# Editing a nanobody against adenylyl-sulfate kinase

The starting design is a nanobody (VHH) modelled against adenylyl-sulfate kinase from Legionellaceae. All structures and outcomes here are computed predictions, untested by experiment.

Target sequence: MLIIFGGLPGTGKTTIAKQLAQTIQAVYLRIDTIEQVLQHSKLISADCLGPEGYLIAYELAKDNLALGLKVVADSVNPIDITRNDWLTVAQHVGVPSLAIEVICSNQTEHRRRVEERTADIEHHVLPTWQEVMDKDYQPWDNVDLQLDTAVLSVEENVKKIIDLLPY

Starting design: EVQLVESGGGLVQPGGSLTLSCAASGSTSRIWIMAWYRQAPGKKRELVAGIYFDGRPVYADSVKGRFTISRDNAKNSVYLQMNSLRAEDTAVYYCAVVTLGGGELAHWGQGTLVTVSS

A model of the two together, with the target as the first chain:
């Protein structure tokens, strides 16, 4: 099963995704991690960095799903094009997928989280509140589950996801 | 901040053609995906066409064979050639981009109106 996360920075998406992956012993794939390694290690010059982080993550997801493992994919997924790329990974392998959108409906708390965060990936530059607010996050129609971190804790939101998983 | 400048919209007769263009500026990050969306009155915004950094296109079924998307990575520009236009193509067309690095962030233009009318 492929579990696909989406949501703006500062919503608690990565915290929920990591805790879920640990709880269900899933392979955890975070695009930011791969991109930071590619940029920092000088394996690819800065002017040549393209979609390699996404392509690497897609292929690793395919391999692990083909082995029968659960995979958690952690990225923003701001538009349906990127969302459909993840769905194609699951379809290619012939496994089910679960799409999860994470929001924070309390704008004051969302701003606080964005402004007070520190990077958990070395050299990762986090977006500013203005950058988060300036982007037009496309509503995720037909998402299987929407989680609101202004309403429920991380632990409660993880439990909601687990309750939807096949046993 | 990424700024998107759209152009090429206007009034055209059914069966006519238009070319939309969009230039992105203000970002040093590479742009992974460039796309055109449209919104007709009372409808949700829908994908028209997208194009990846490597030139692979994606089209909505309703425009396949009539519209062609292309991009110029050196200019950070995306183009939509619209042929065989129909009344149903009347909408505000929005340029959208997804940047690389710092999380995949989407940016949207202000939109350009395309009217297909006799």
């Amino acid at each position: 099963m492929l579990i696909i996360f989406g949501g703006l920075p500062g919503t608690g998406k990565t915290t929920i995704a990591k805790q879920l992956a640990q709880t269900i012993q899933a392979v955890y794939l975070r695009i930011d991690t791969i991109e930071q390694v590619l940029q920092h290690s000088k394996l690819i010059s800065a002017d040549c960095l393209g979609p390699e982080g996404y392509l690497i993550a897609y292929e690793l997801a395919k391999d692990n799903l083909a082995l029968g493992l659960k995979v958690v994919a952690d990225s923003v997924n701001p538009i349906d094009i990127t969302r459909n790329d993840w769905l194609t990974v699951a379809q290619h392998v012939g496994v089910p997928s679960l799409a999860i959108e994470v929001i924070c409906s309390n704008q004051t708390e969302h701003r606080r989280r964005v402004e007070e965060r520190t990077a958990d990936i070395e050299h990762h530059v986090l977006p500013t509140w203005q950058e988060v607010m300036d982007k037009d996050y496309q509503p995720w129609d037909n998402v299987d589950l929407q989680l609101d971190t202004a309403v429920l804790s991380v632990e409660e939101n993880v439990k909601k996801i687990i309750d939807l998983l096949p046993y | 901040e990424v700024q998107l400048v759209e152009s090429g919209g206007g009034l055209v007769q059914p069966g006519g053609s238009l070319t939309l263009s969009c230039a992105a500026s203000g970002s040093t990050s590479r742009i992974w995906i460039m796309a055109w969306y449209r919104q007709a009155p009372g409808k949700k915004r829908e994908l028209v066409a997208g194009i990846y950094f490597d030139g692979r296109p994606v089209y909505a079924d309703s425009v396949k064979g009539r519209f062609t998307i292309s991009r110029d990575n050196a200019k950070n520009s995306v183009y939509l050639q619209m042929n065989s236009l129909r009344a149903e193509d009347t909408a505000v067309y929005y340029c959208a981009v997804v940047t690389l690095g710092g999380g995949e962030l989407a940016h949207w233009g202000q939109g350009t109106l395309v009217t297909v009318s006799s």

Numbering runs sequentially along each chain, without an antibody scheme. The binder's W32 (CDR1), F53 (CDR2) and L100 (CDR3) gather around target P51. Binder Y52 hydrogen-bonds to target D85, I33 rests on target I81, and E104 hydrogen-bonds to the target's S75–N77 loop. The framework also takes part, with Y37 meeting target D80, K44 pairing with target D141, and W108 lying against target I79 and D136.

Each trial edits the working design, the best one so far, and is compared with it.

## The CDR loops around target P51 and D85

Trial 1 combines W32T in CDR1 with G101Y in CDR3 and ranks worse. Beforehand, W32 lies against target P51 and the G101 backbone hydrogen-bonds to target E35. The variant cannot be placed reliably, so its contacts are unknown. Threonine offers less surface and tyrosine may strain a glycine turn, but neither edit is isolated.

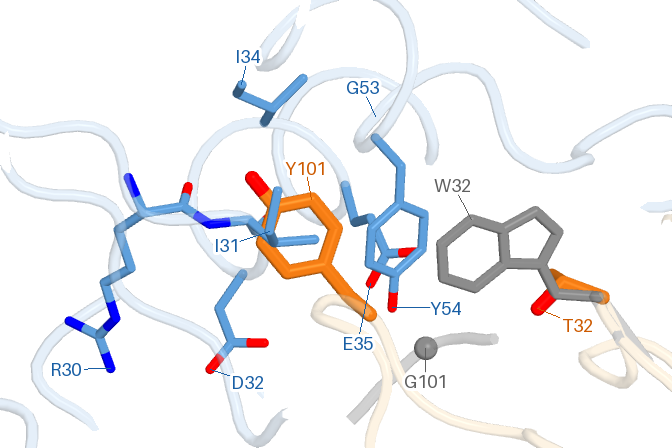
G101Y and W32T overlaid on the earlier pose near target D32, E35 and Y54, with old side chains gray, new ones orange and target residues blue. Each close-up shows one of several predicted models, with close polar atoms joined by dashes; a bond that most other predictions lack is treated as absent in the text.

Trial 2 makes W32R alone, and predicted binding stays about level. Arginine keeps the contact with target P51 and adds Y54, suggesting that its long chain can stand in for the ring. Binder R56 gains a salt bridge to target D85, while L100 trades target P51 for E35 and L49. The edit is not kept.

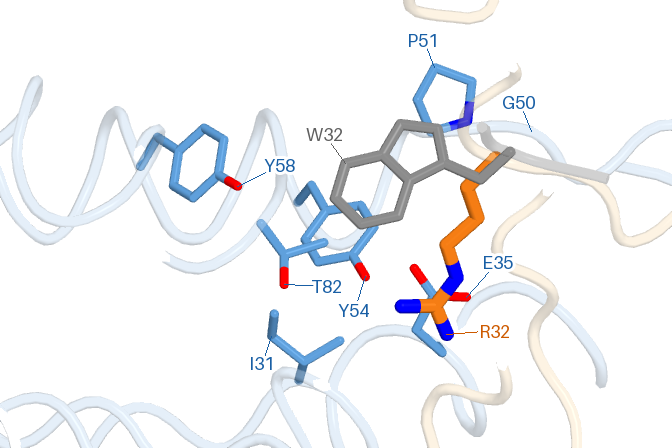
W32R with target P51, Y54, Y58 and T82.

Trial 3, R30T with I33L in CDR1, is predicted to diminish binding. In the working design, binder R30 only grazes target C48–G50, while I33 sits on target I81. Leucine branches differently and might fit that spot less well, but without a dependable pose either edit could be responsible.

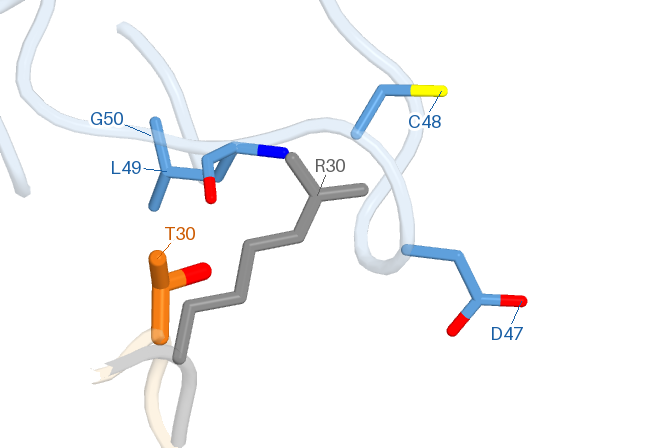
R30T overlaid on the earlier pose beside target D47, C48, L49 and G50.

With W32A and I33F in trial 4, the modelled interaction gets weaker. Alanine removes the ring that covers target P51, and phenylalanine puts a bulkier group where isoleucine meets target I81. A gap or crowding would be plausible, though the new pose is too uncertain to show either.

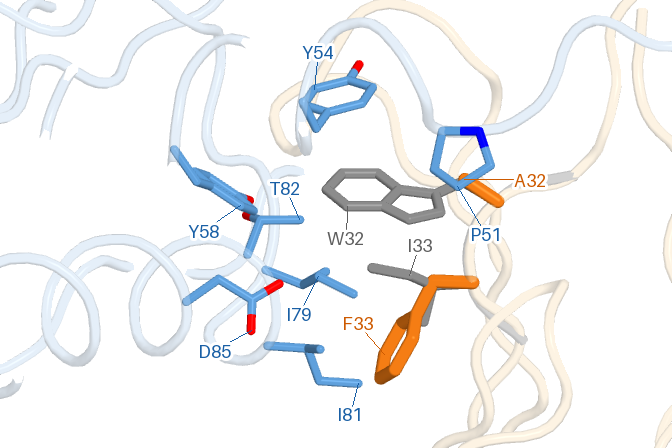
W32A and I33F overlaid on the earlier pose among target P51, Y54, I79 and I81.

Trial 5 pairs Y52I in CDR2 with G102K in CDR3 and is predicted to bind worse. Isoleucine cannot reproduce tyrosine's hydrogen bond to target D85. G102 lies at the edge of target E35, where lysine might seem attractive, but replacing glycine also restricts the loop. No trustworthy pose emerges to separate these effects.

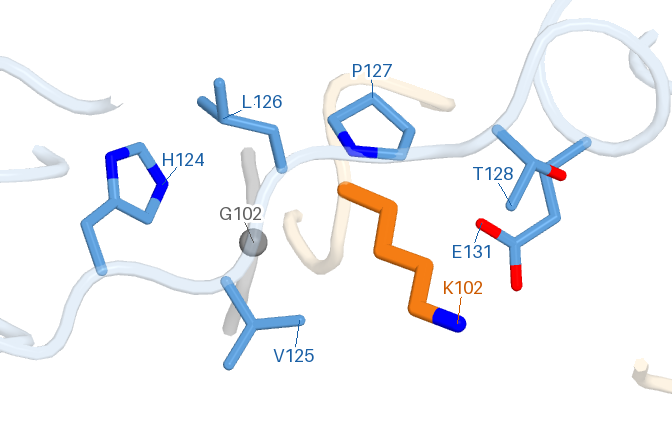
G102K overlaid on the earlier pose near target H124–T128 and E131.

Trial 6 makes R30S and Y52G, and the variant ranks worse. Serine shortens a residue that merely brushes target C48–G50, while glycine removes both the packing and the hydrogen bond at target D85. The latter looks costlier, but this is an inference from a double edit with an uncertain pose. The starting design remains the working design.

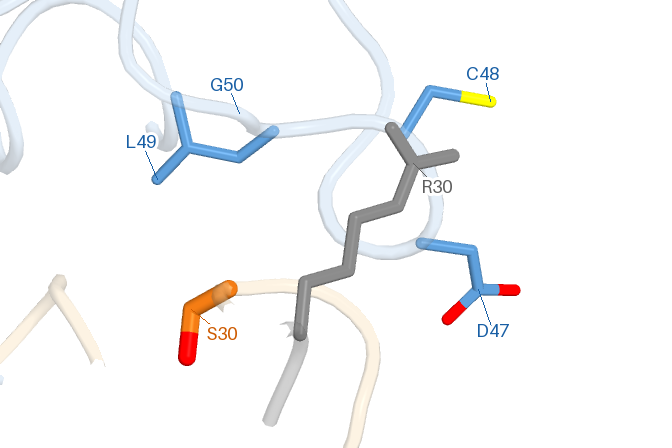
R30S next to target D47, C48, L49 and G50.

## CDR3 near target Y54 and CDR2 at D85

Trial 7 makes L100F in CDR3, which is predicted to boost binding. Leucine touches target P51 and Y54. Phenylalanine keeps both and extends over L49 and G50, so its broad, flat ring probably covers this largely nonpolar patch more fully. Binder R30 also settles against target G50, and the E104 backbone gains a hydrogen bond to target Y54. L100F enters the working design.

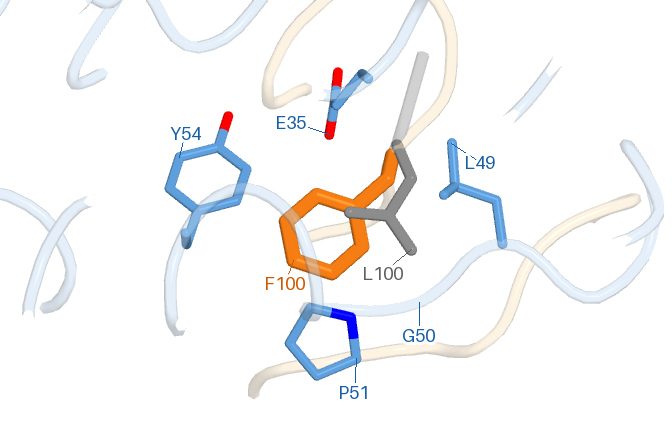
L100F with target E35, L49, G50, P51 and Y54.

After Y52H in trial 8, the design ranks about the same. Histidine packs against target D85 and hydrogen-bonds to it as tyrosine does, so a smaller polar ring appears able to do the same job. Elsewhere the binder's backbone gains a hydrogen bond to target E35 and loses one to Y54. The working design keeps Y52.

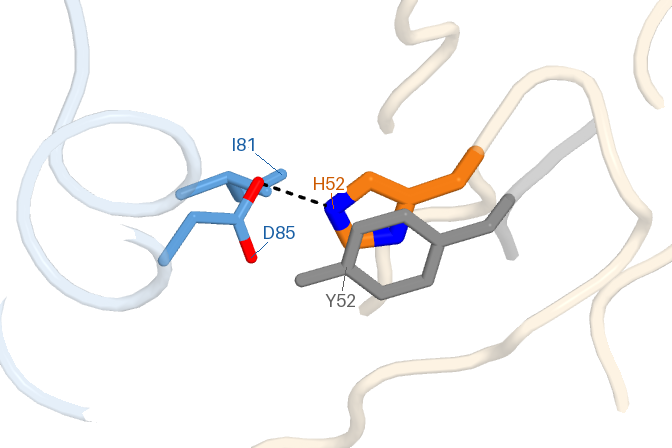
Y52H beside target I81 and D85.

Trial 9 introduces S29D in CDR1 and G103Y in CDR3, and the modelled interaction weakens. Both original residues make only glancing contact, S29 with target D47 and L49, and G103 with target D32, E35 and Y54. Aspartate could be repelled by D47, or tyrosine could lack room. The variant has no reliable placement to test either idea and is dropped.

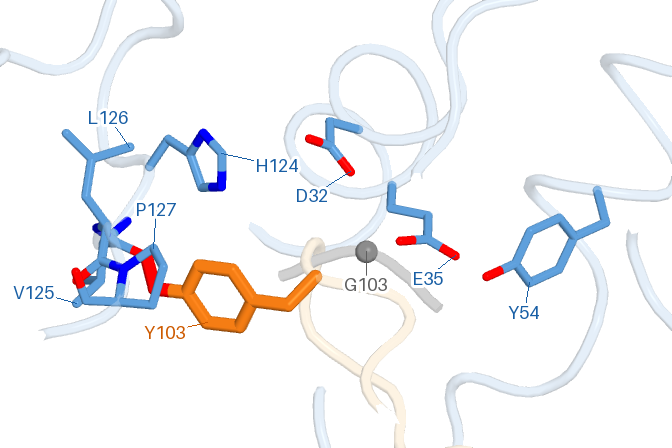
G103Y among target D32, E35, Y54 and H124–P127.

Trial 10 combines F100H and E104N in CDR3, leaving predicted binding essentially unchanged. Histidine covers the same target residues as phenylalanine and adds a hydrogen bond to the G50 backbone. The shorter, neutral asparagine gives up the target's S75–P78 loop and hydrogen-bonds to D32 and Y54. Gains and losses may cancel, and neither edit is carried forward.

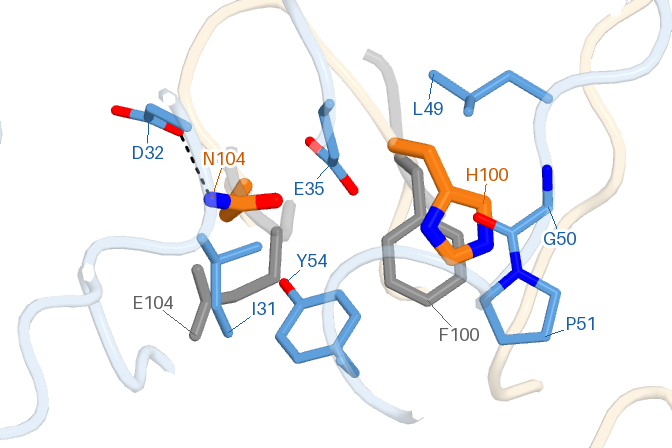
E104N and F100H with target D32, L49, G50, P51 and Y54.

## The surface between target Y54 and D85

Trial 11 brings together W32R and Y52H, and the design ranks far better. In the working design, W32 lies on target P51 and L55. Arginine instead packs against target Y54 and T82, hydrogen-bonds to Y54 and Y58, and forms a salt bridge with D85. H52 maintains its own hydrogen bond to D85.

Tyrosine hydroxyls and a carboxylate are natural partners for arginine, so this network plausibly explains the gain. Yet each edit alone is neutral in its earlier trial, and R32 lacks these polar contacts in trial 2, where the binder has Y52 and L100. Its benefit may therefore depend on H52, F100 or both. The two edits join the working design.

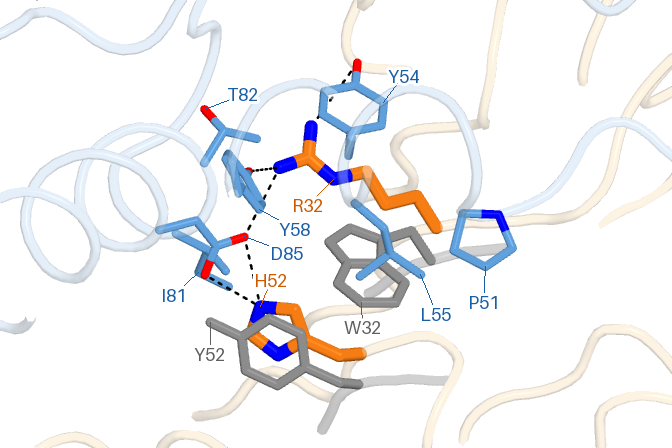
W32R and Y52H among target Y54, Y58, T82 and D85.

Trial 12, R32L with F100Y, is predicted to bind far worse. Leucine touches target P51 and Y54 but cannot supply arginine's hydrogen bonds or salt bridge. Tyrosine adds hydrogen bonds to the target backbone at L49 and G50 while exchanging P51 for E35. Losing the arginine network is the likelier cause, although F100Y is not tested alone.

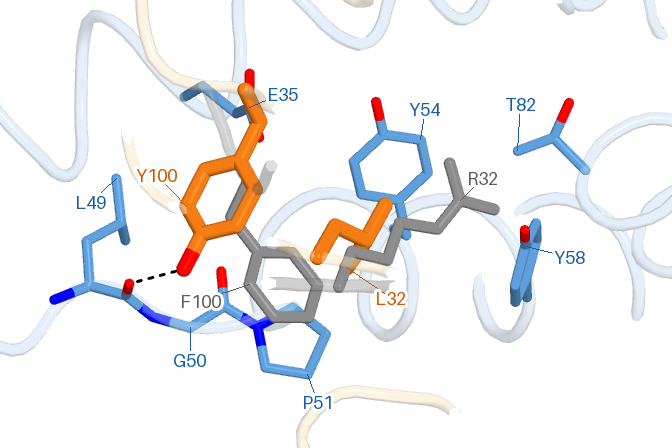
F100Y and R32L with target E35, L49, G50, P51, Y54 and Y58.

With R32K and R56Y in trial 13, the modelled interaction gets much weaker. Both arginines, one in CDR1 and one in CDR2, form salt bridges with target D85 in the working design. Lysine retains the charge but lacks arginine's flat, branched hydrogen-bonding tip, and tyrosine is uncharged. Either loss could matter, and the variant's pose is unresolved.

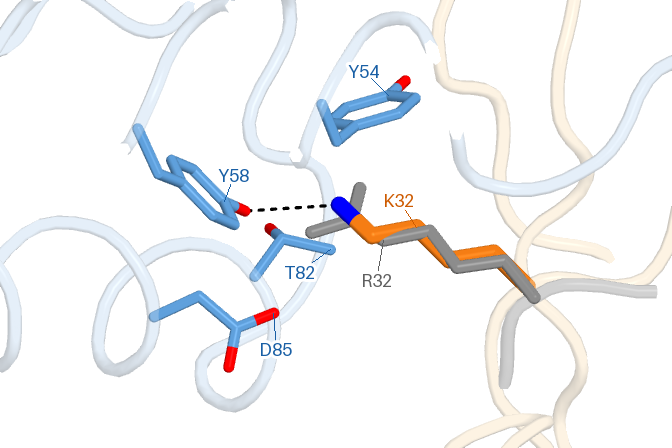
R32K near target Y54, Y58, T82 and D85.

## The target's S75–P78 loop and the rim at D47

Trial 14 makes F53W in CDR2 and E104W in CDR3, which together are predicted to diminish binding sharply. W53 rests on target P51 just as phenylalanine does. W104 spreads over more of the target, including I31 and T82, and hydrogen-bonds to Y54, but it loses glutamate's hydrogen bonds to S75 and the V76 and N77 backbone. Binder E1 and H107 also leave target K135. Added packing apparently does not compensate, though F53W may share the blame. The working design stays that of trial 11.

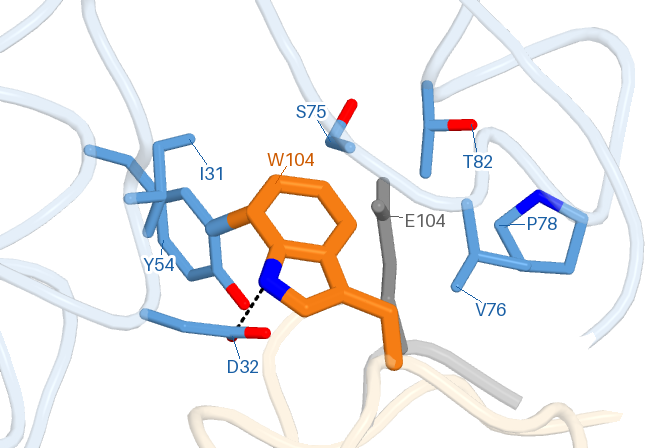
E104W among target I31, Y54, S75, V76, P78 and T82.

Trial 15 makes T28S and S29G in CDR1 and is predicted to bind better. T28 has a backbone-to-backbone hydrogen bond with target D47, whereas S28 only skims A46 and D47. Position 29 stays in light contact with target A46, D47 and L49, and binder E104 loses its hydrogen bond to target N77. The contacts do not explain the gain, though smaller residues might let the loop relax. Both edits are kept.

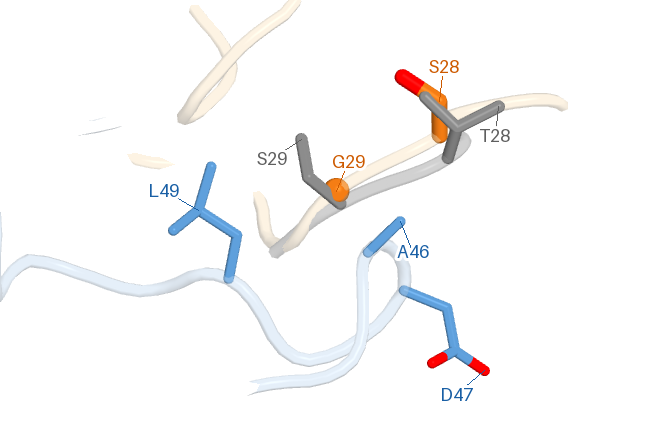
S29G and T28S beside target A46, D47 and L49.

## The interface as a whole

The best design overall carries T28S, S29G, W32R, Y52H and L100F. It ranks far better than the start, and its interface is predicted with confidence.

Final design: EVQLVESGGGLVQPGGSLTLSCAASGSSGRIRIMAWYRQAPGKKRELVAGIHFDGRPVYADSVKGRFTISRDNAKNSVYLQMNSLRAEDTAVYYCAVVTFGGGELAHWGQGTLVTVSS

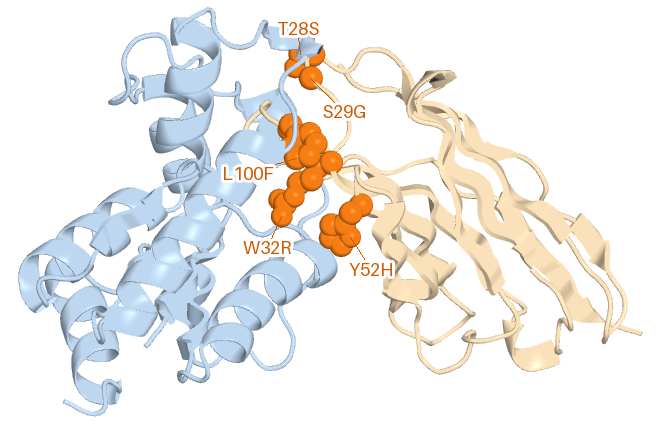
The whole final complex, with the target pale blue, the binder pale orange and side chains that differ from the start as orange spheres.

The predictions favor an aromatic ring at binder position 100, covering target L49–P51 and Y54. Alongside F100 and H52, they favor arginine at 32 to link target Y54, Y58 and D85. That aspartate also takes a hydrogen-bonding ring at binder position 52 and a salt bridge from R56. Position 104 appears to suit a polar side chain, either glutamate at the target's S75 loop or, together with H100, asparagine turned toward target D32. Small residues are favored as a pair at 28 and 29.

Binder I33 on target I81 and F53 on target P51 provide nonpolar support. Framework residues Y37, K44, R45 and W108 meet the target's aspartates at 80, 136 and 141, although no trial tests them.

The predictions argue against replacing the arginines around target D85, removing the hydrogen bond at binder position 52, putting tryptophan at 104, or filling the CDR3 glycines at 101–103 with large side chains. Each of these cautions comes from paired edits, so the cost of any single one remains an inference.